Q: How does a binder cover exposed aromatic rings while also satisfying the charged and amide side chains around them? That is the problem at this site on nuclear receptor 2C2-associated protein from Neoptera.

The target sequence, possibly a single domain, is: MSSVLKNGFECKVSSVFNRDNQQFGKKYMFDGSDETCWNSAQGSPQFVSLQLPQEVTIERIVIQFQGGFVGQDCMFSSTRENGEKNDDVPFYPEDVNTLQVFKLPSGVIAKKFSVIFNRSTDFFGRIVIYKLDAFSG

The starting minibinder, 68 residues long, is: PTQEEENLEILRELRESIRRHQRGLAEEIQKVIENGPSPAGLRMVAYIADIIEENLDFGKEFVKEISQ

In silico complex, binder last:
């Protein structure tokens, strides 16, 4: 079991609260801290996109949200190195603070993937994430 | 859907969001009580409190609007 992020990646997020990357930026999903997090701005949808240096097989994603700012009607979207899009995979987080695991049905081969939060448990669509990772088997 | 149906759906979504944030705020305050105040813990409490205030302000304005 190995993180697909271990060899580097580029990250893009849909938004950052108050555009304050120093306090709320995307880096806080990947810094290993249980106390720092990415806070999105308001609006829907929100997303996190990750670009990898080479294709990998992704078998599950893990996300730890802040309760109350949890994605709803979520999709895992991914693209092969040649630009071909894989079928989207829906996932359904619970409104809890603990790390959640979302298994992909058959593993997905991709160079780029996104987790898309079409709605949020927050009325204004905000998402707050302490940790985001993905794994191959 | 009618305007009334749309307004009721907005109120249902607001109600559920308020419930979720109040629960989250209480949980984060409980962590501060159990573990002591930390800058990150206090920041999260303040953040959630600000969001609750924002939702309540929206609710007050929305009720005024649909009451006209």
């Amino acid at each position: 079991m190995s993180s697909v992020l271990k060899n580097g990646f580029e990250c893009k997020v849909s938004s950052v609260f108050n555009r304050d990357n120093q306090q709320f930026g995307k880096k806080y999903m990947f810094d290993g801290s249980d106390e720092t997090c990415w806070n999105s701005a308001q609006g829907s949808p929100q997303f996190v996109s990750l670009q990898l240096p080479q294709e990998v097989t992704i078998e599950r994603i893990v996300i730890q949200f802040q309760g109350g700012f949890v994605g709803q009607d979520c999709m895992f979207s991914s693209t092969r190195e040649n630009g071909e899009k894989n079928d989207d995979v829906p996932f359904y987080p619970e409104d809890v603070n603990t790390l959640q695991v979302f298994k992909l049905p058959s593993g997905v081969i991709a160079k780029k993937f996104s987790v898309i939060f079409n709605r949020s448990t927050d009325f204004f669509g905000r998402i707050v994430i302490y940790k985001l990772d993905a794994f191959s088997g | 859907p009618t305007q009334e149906e749309e307004n009721l759906e907005i109120l249902r979504e607001l109600r559920e969001s308020i419930r979720r944030h109040q629960r989250g705020l209480a949980e984060e305050i409980q962590k501060v009580i159990e573990n002591g105040p930390s800058p990150a813990g206090l920041r999260m409490v303040a953040y959630i409190a600000d969001i609750i205030e924002e939702n309540l302000d929206f609710g007050k304005e929305f009720v005024k609007e649909i009451s006209q």

A: It lays two helices across the site. The first runs past target Phe123, Asp95 and Asn97, and the second past target Phe69, Arg126 and Phe124. Every binding verdict here comes from computational assessment of predicted structures, so neither structures nor outcomes are measured.

Q: Compare the binder's Ser17→Trp variant with the starting design: which binds more tightly?

A: The starting design, by a wide predicted margin. Ser17, in the first helix, rests against target Phe123 and hydrogen-bonds to its backbone. With tryptophan, no reliable binding arrangement emerges, probably because this close approach leaves little room for a large side chain.

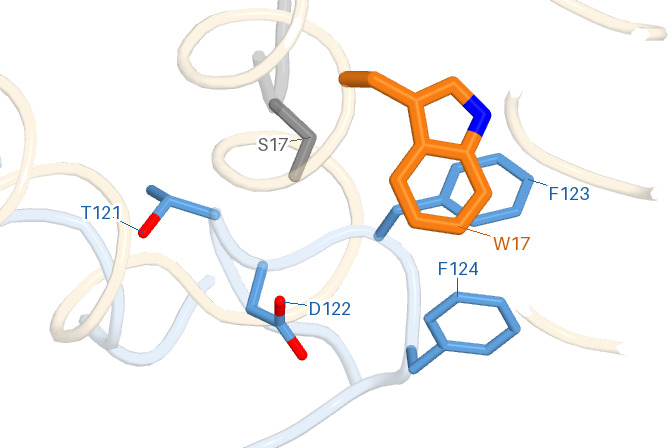
Ser17→Trp is overlaid on the earlier pose near target Asp122 and Phe123, with the old side chain gray, the new one orange and target residues blue. Each close-up shows one of several predicted models, with close polar atoms joined by dashes; some don't hold up in repeat predictions, and the text doesn't count them.

Q: Is binding better after Tyr47→Phe, or not?

A: Not better; it is predicted to be about unchanged, so the start remains the incumbent, the best design so far. In the second helix, either ring lies against target Phe17, Asn39 and Phe69, though phenylalanine loses the contact with target Val128. The hydroxyl appears dispensable.

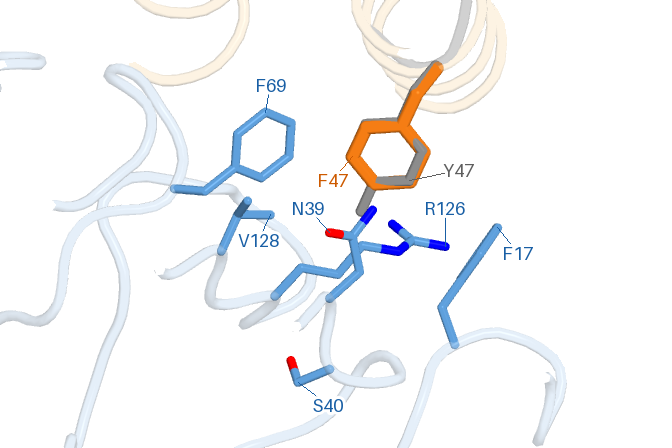
Tyr47→Phe is shown with target Phe17, Asn39, Phe69 and Val128.

Q: I'm curious whether Tyr47→Val leaves the target bound more firmly.

A: No, far less firmly in the prediction, and the binder's placement becomes uncertain. Valine is hydrophobic but short, and presumably cannot span the surface that the ring covers.

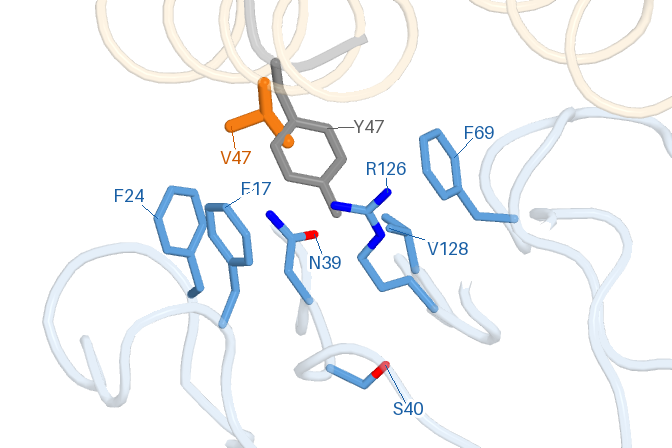
Tyr47→Val is shown with target Phe17, Asn39 and Phe69.

Q: Which binds more tightly, the Ile48→Pro variant or the incumbent?

A: The incumbent is predicted to, by far. Ile48 only grazes target Gln66 and Phe69, yet the variant has no dependable pose. Proline lacks the backbone hydrogen needed for helical hydrogen bonding, so it probably distorts the second helix.

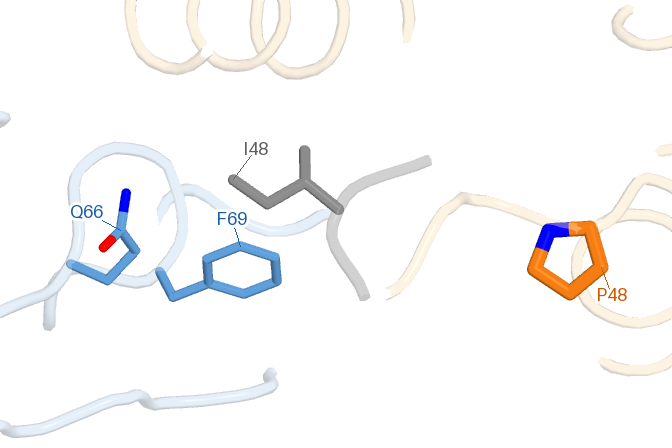
Ile48→Pro is overlaid on the earlier pose beside target Gln66 and Phe69.

Q: Does binding improve after Lys31→Glu?

A: No, predicted binding is worse. Lys31, in the first helix, brushes target Asn97, whereas glutamate makes no lasting contact. Binder Glu28 also loses its hydrogen bonds to target Gln66 and Asn97, perhaps displaced by a like charge one helical turn away.

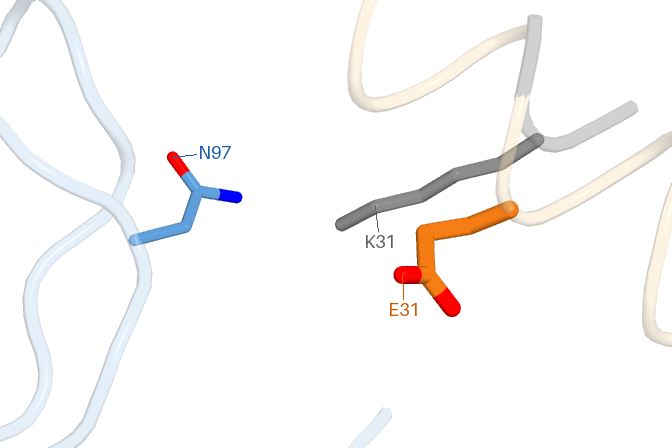
Lys31→Glu is shown with target Asn97.

Q: Does Met44→Arg hold the target more firmly than the incumbent does?

A: No, much less firmly, as modelled. Met44, in the second helix, lies against target Gln66, and with arginine the complex cannot be placed with confidence. A partly buried charge may be costly where a flexible, nonpolar chain fits.

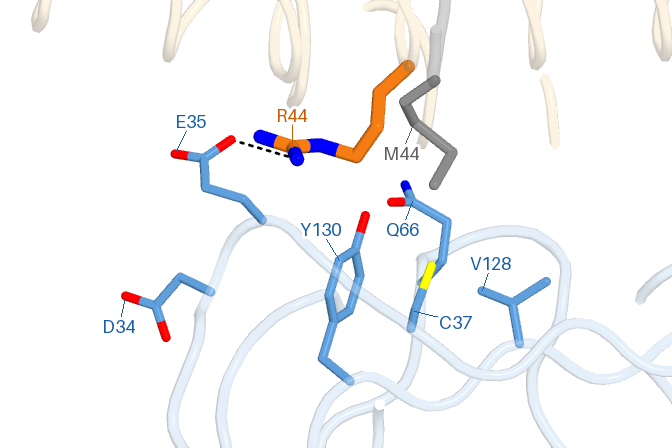
Met44→Arg is shown with target Cys37, Gln66 and Tyr130.

Q: Set Phe58→Met against the incumbent: which is tighter?

A: The incumbent, according to the prediction. Both side chains reach from the second helix to target Phe123 and Phe124, so the contacts alone don't explain the loss. A rigid ring may suit those aromatic neighbours better than a flexible thioether.

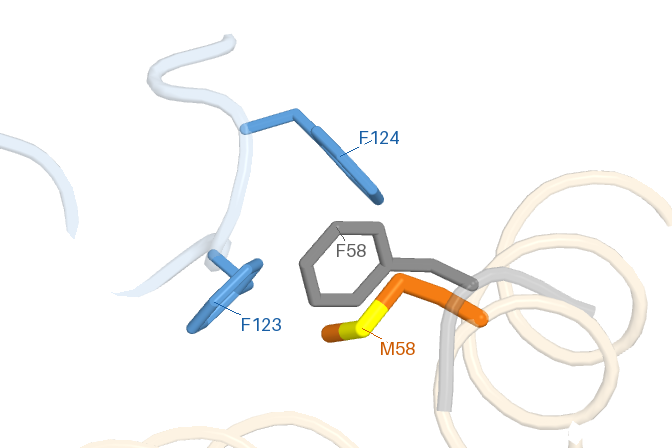
Phe58→Met is shown with target Phe123 and Phe124.

Q: Is binding better with Leu14→Pro?

A: No, it is computed to be far worse. Leu14 helps cover target Phe123, and the proline variant finds no convincing fit. It likely sacrifices that hydrophobic contact and disrupts the first helix as well.

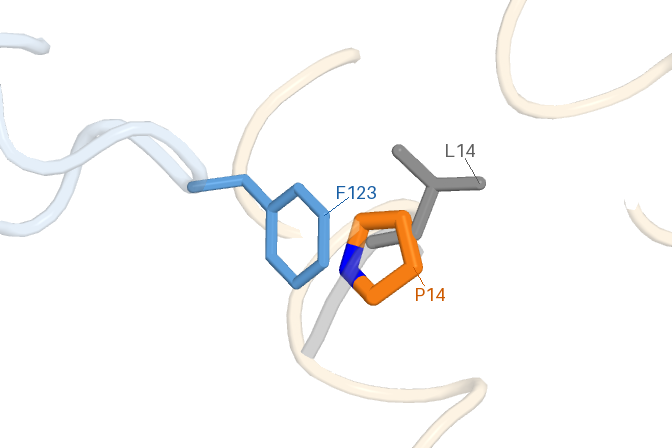
Leu14→Pro is shown with target Phe123.

Q: I wonder whether Tyr47→Ser gives a firmer hold.

A: No, a far weaker one is expected. The ring's contacts around target Phe17 and Phe69 give way to an uncertain pose. Serine supplies a hydroxyl without a ring and phenylalanine the reverse, which points to the ring as the useful part.

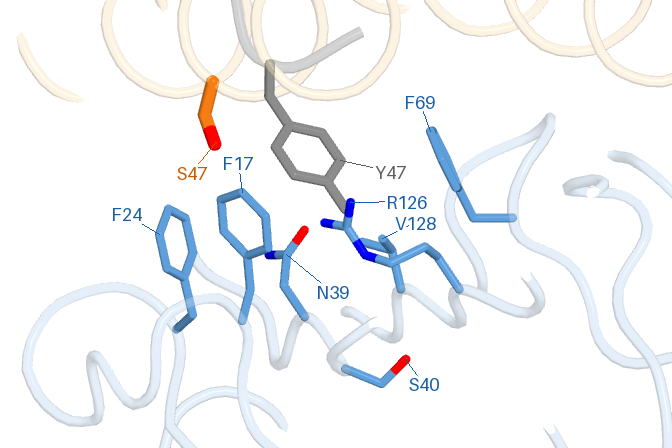
Tyr47→Ser is shown with target Phe17, Asn39 and Phe69.

Q: Between Ala40→Leu and the incumbent, which binds more tightly?

A: The incumbent, with a large predicted advantage. Ala40, early in the second helix, sits against target Glu35, and leucine leaves the docking unresolved. The extra bulk plausibly pushes the helix away from that target loop.

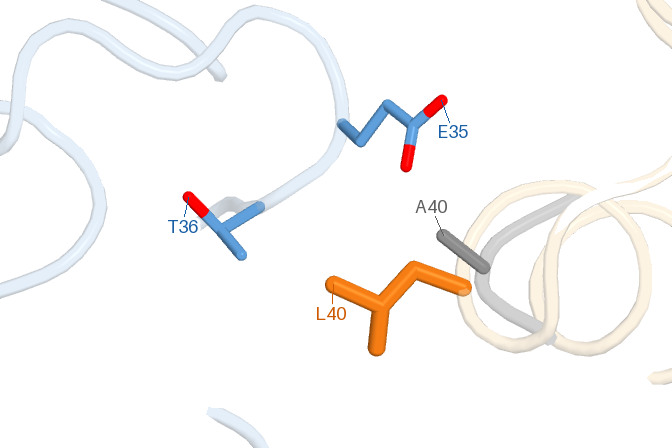
Ala40→Leu is shown with target Glu35 and Thr36.

Q: Is binding better after Ser17→Lys, or not?

A: It is predicted to be much worse. Serine's hydrogen bond to the backbone of target Phe123 is removed, and no trustworthy pose remains. Lysine and tryptophan differ chemically but fare alike, suggesting that size is the shared problem.

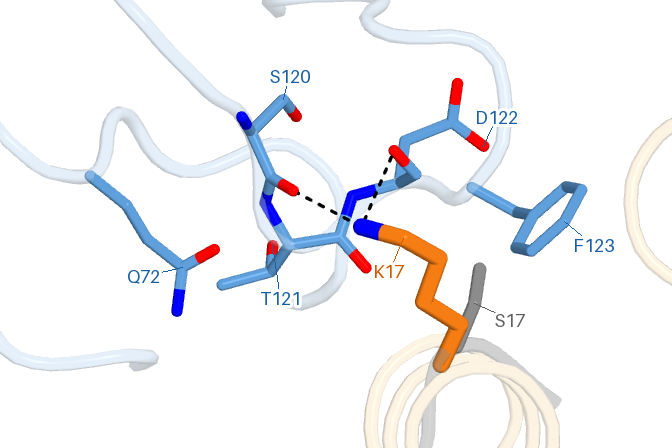
Ser17→Lys is shown with target Thr121, Asp122 and Phe123.

Q: Would Glu27→Leu leave the target more firmly bound?

A: Yes, far more firmly in the prediction, and this variant becomes the incumbent. Either residue, in the first helix, only skims target Asn97, so the contacts don't explain the gain. Removing a charge at the interface edge might lower the cost of shedding water.

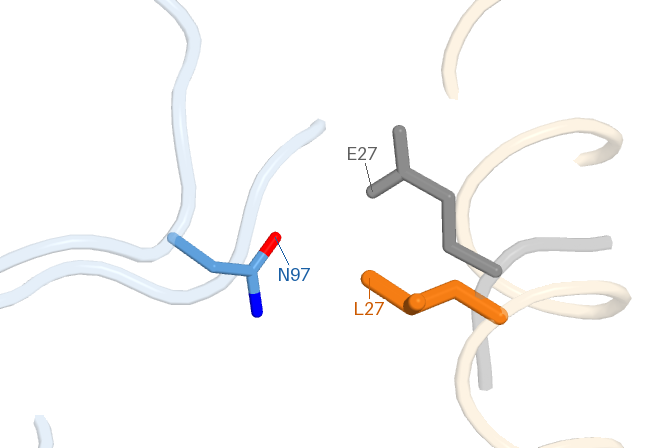
Glu27→Leu is shown with target Asn97.

Q: Add Glu28→Asn to that incumbent: which of the two binds more tightly?

A: The Glu28→Asn variant is predicted to, and the substitution is kept. Both residues hydrogen-bond to target Gln66, but now binder Ile48 also settles against that glutamine. The shorter, neutral amide on the first helix may let the second approach more closely.

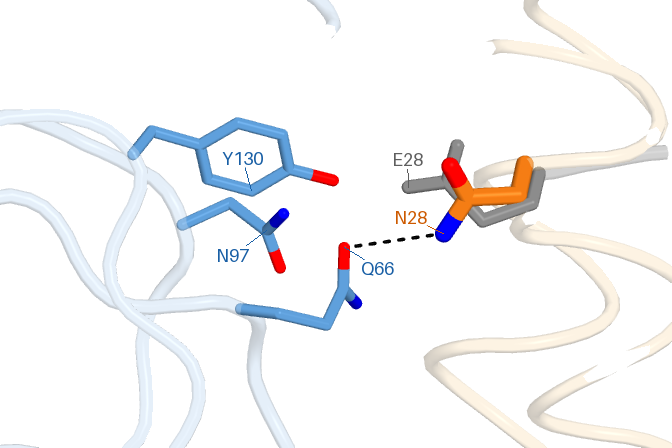
Glu28→Asn is shown with target Gln66, Asn97 and Tyr130.

Q: With both substitutions in place, is binding better after Tyr47→Phe?

A: Not better; modelled binding is about the same, and tyrosine stays. In this trial both rings meet target Phe17, Asn39, Phe69 and Val128, again suggesting that the hydroxyl adds little.

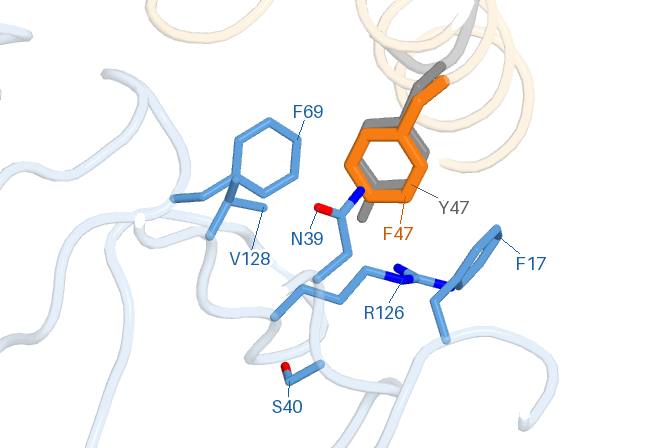
Tyr47→Phe is shown with target Phe17, Asn39, Phe69 and Val128.

Q: I'm curious whether Glu6→Arg holds the target more firmly.

A: No, about as firmly by prediction, so it is not kept. Neither residue, early in the first helix, maintains contact with the target, which probably explains why reversing the charge matters so little.

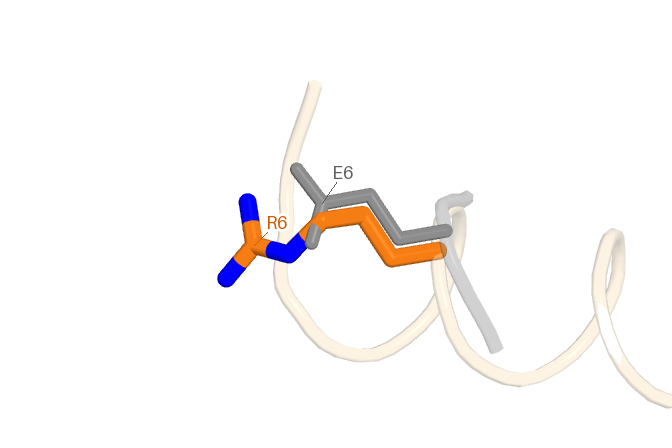
Glu6→Arg is shown with no target residue near enough to draw.

Q: Compare Asn55→Gln with the incumbent: which is tighter?

A: The Asn55→Gln variant, as computed, and it is carried forward. Asn55, in the second helix, only just reaches target Asp122, Phe123, Phe124 and Arg126. Glutamine hydrogen-bonds to that Asp122 and leans on that Phe124, its extra methylene apparently supplying the reach.

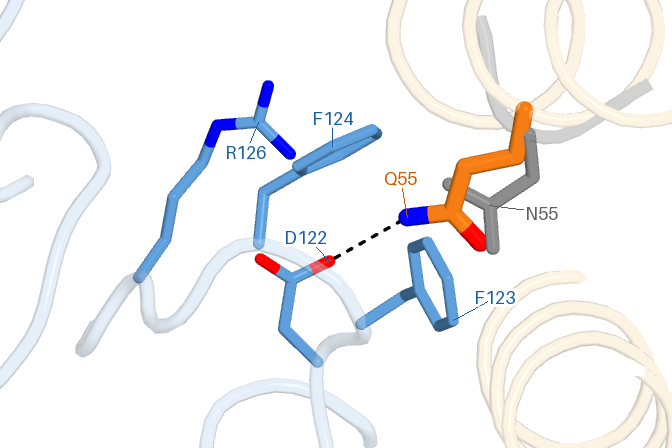
Asn55→Gln is shown with target Asp122, Phe123, Phe124 and Arg126.

Q: Does binding improve after Arg20→Tyr?

A: No, it is predicted to be far worse. Arg20, in the first helix, forms a salt bridge with target Asp95 and hydrogen-bonds to the backbone of target Thr121. Tyrosine touches both but makes neither bond, the likely cause of the drop. Binder Ser17 gains a hydrogen bond to that backbone and a contact with target Asp122, while binder Tyr47 loses its contact with target Asn39.

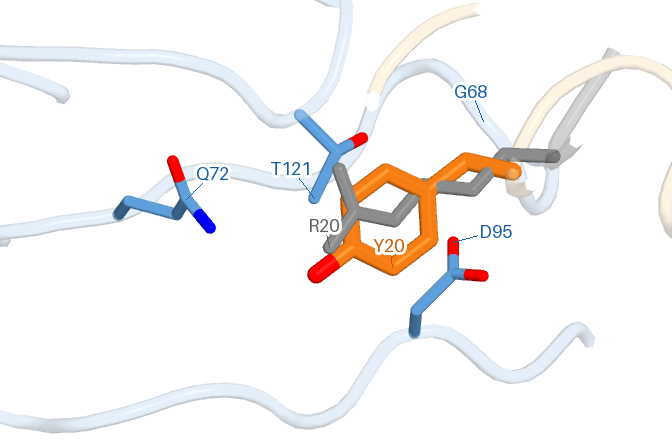
Arg20→Tyr is shown with target Asp95 and Thr121.

Q: Which design ranks best overall?

A: The one carrying Glu27→Leu/Glu28→Asn/Asn55→Gln, which has a confidently modelled interface and far better predicted binding than the start.

Its sequence is: PTQEEENLEILRELRESIRRHQRGLALNIQKVIENGPSPAGLRMVAYIADIIEEQLDFGKEFVKEISQ

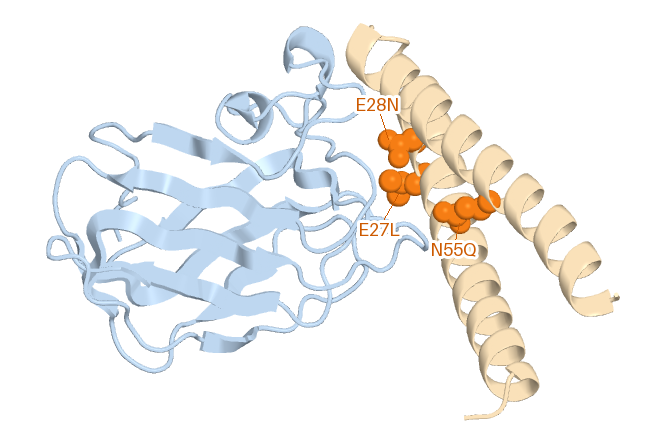
The final complex shows the target in pale blue and the binder in pale orange, with side chains that differ from the start as orange spheres.

Q: What does this target want from a binder?

A: The predictions favor rings against its aromatic patches: tyrosine or phenylalanine at binder position 47 against target Phe17 and Phe69, and phenylalanine at 58 against target Phe123 and Phe124. Binder Leu14 and Met44 add nonpolar packing, and leucine is strongly preferred to glutamate at binder position 27.

Around these, they favor polar side chains of matching length and charge: binder Arg20 for target Asp95, binder Asn28 for target Gln66, and binder Gln55 for target Asp122. Small residues suit the close approaches at binder Ser17 and Ala40.

On the binder, they favor avoiding bulk at 17 and 40, small side chains at 47, tyrosine at 20, glutamate at 31, arginine at 44, methionine at 58, and proline within either helix.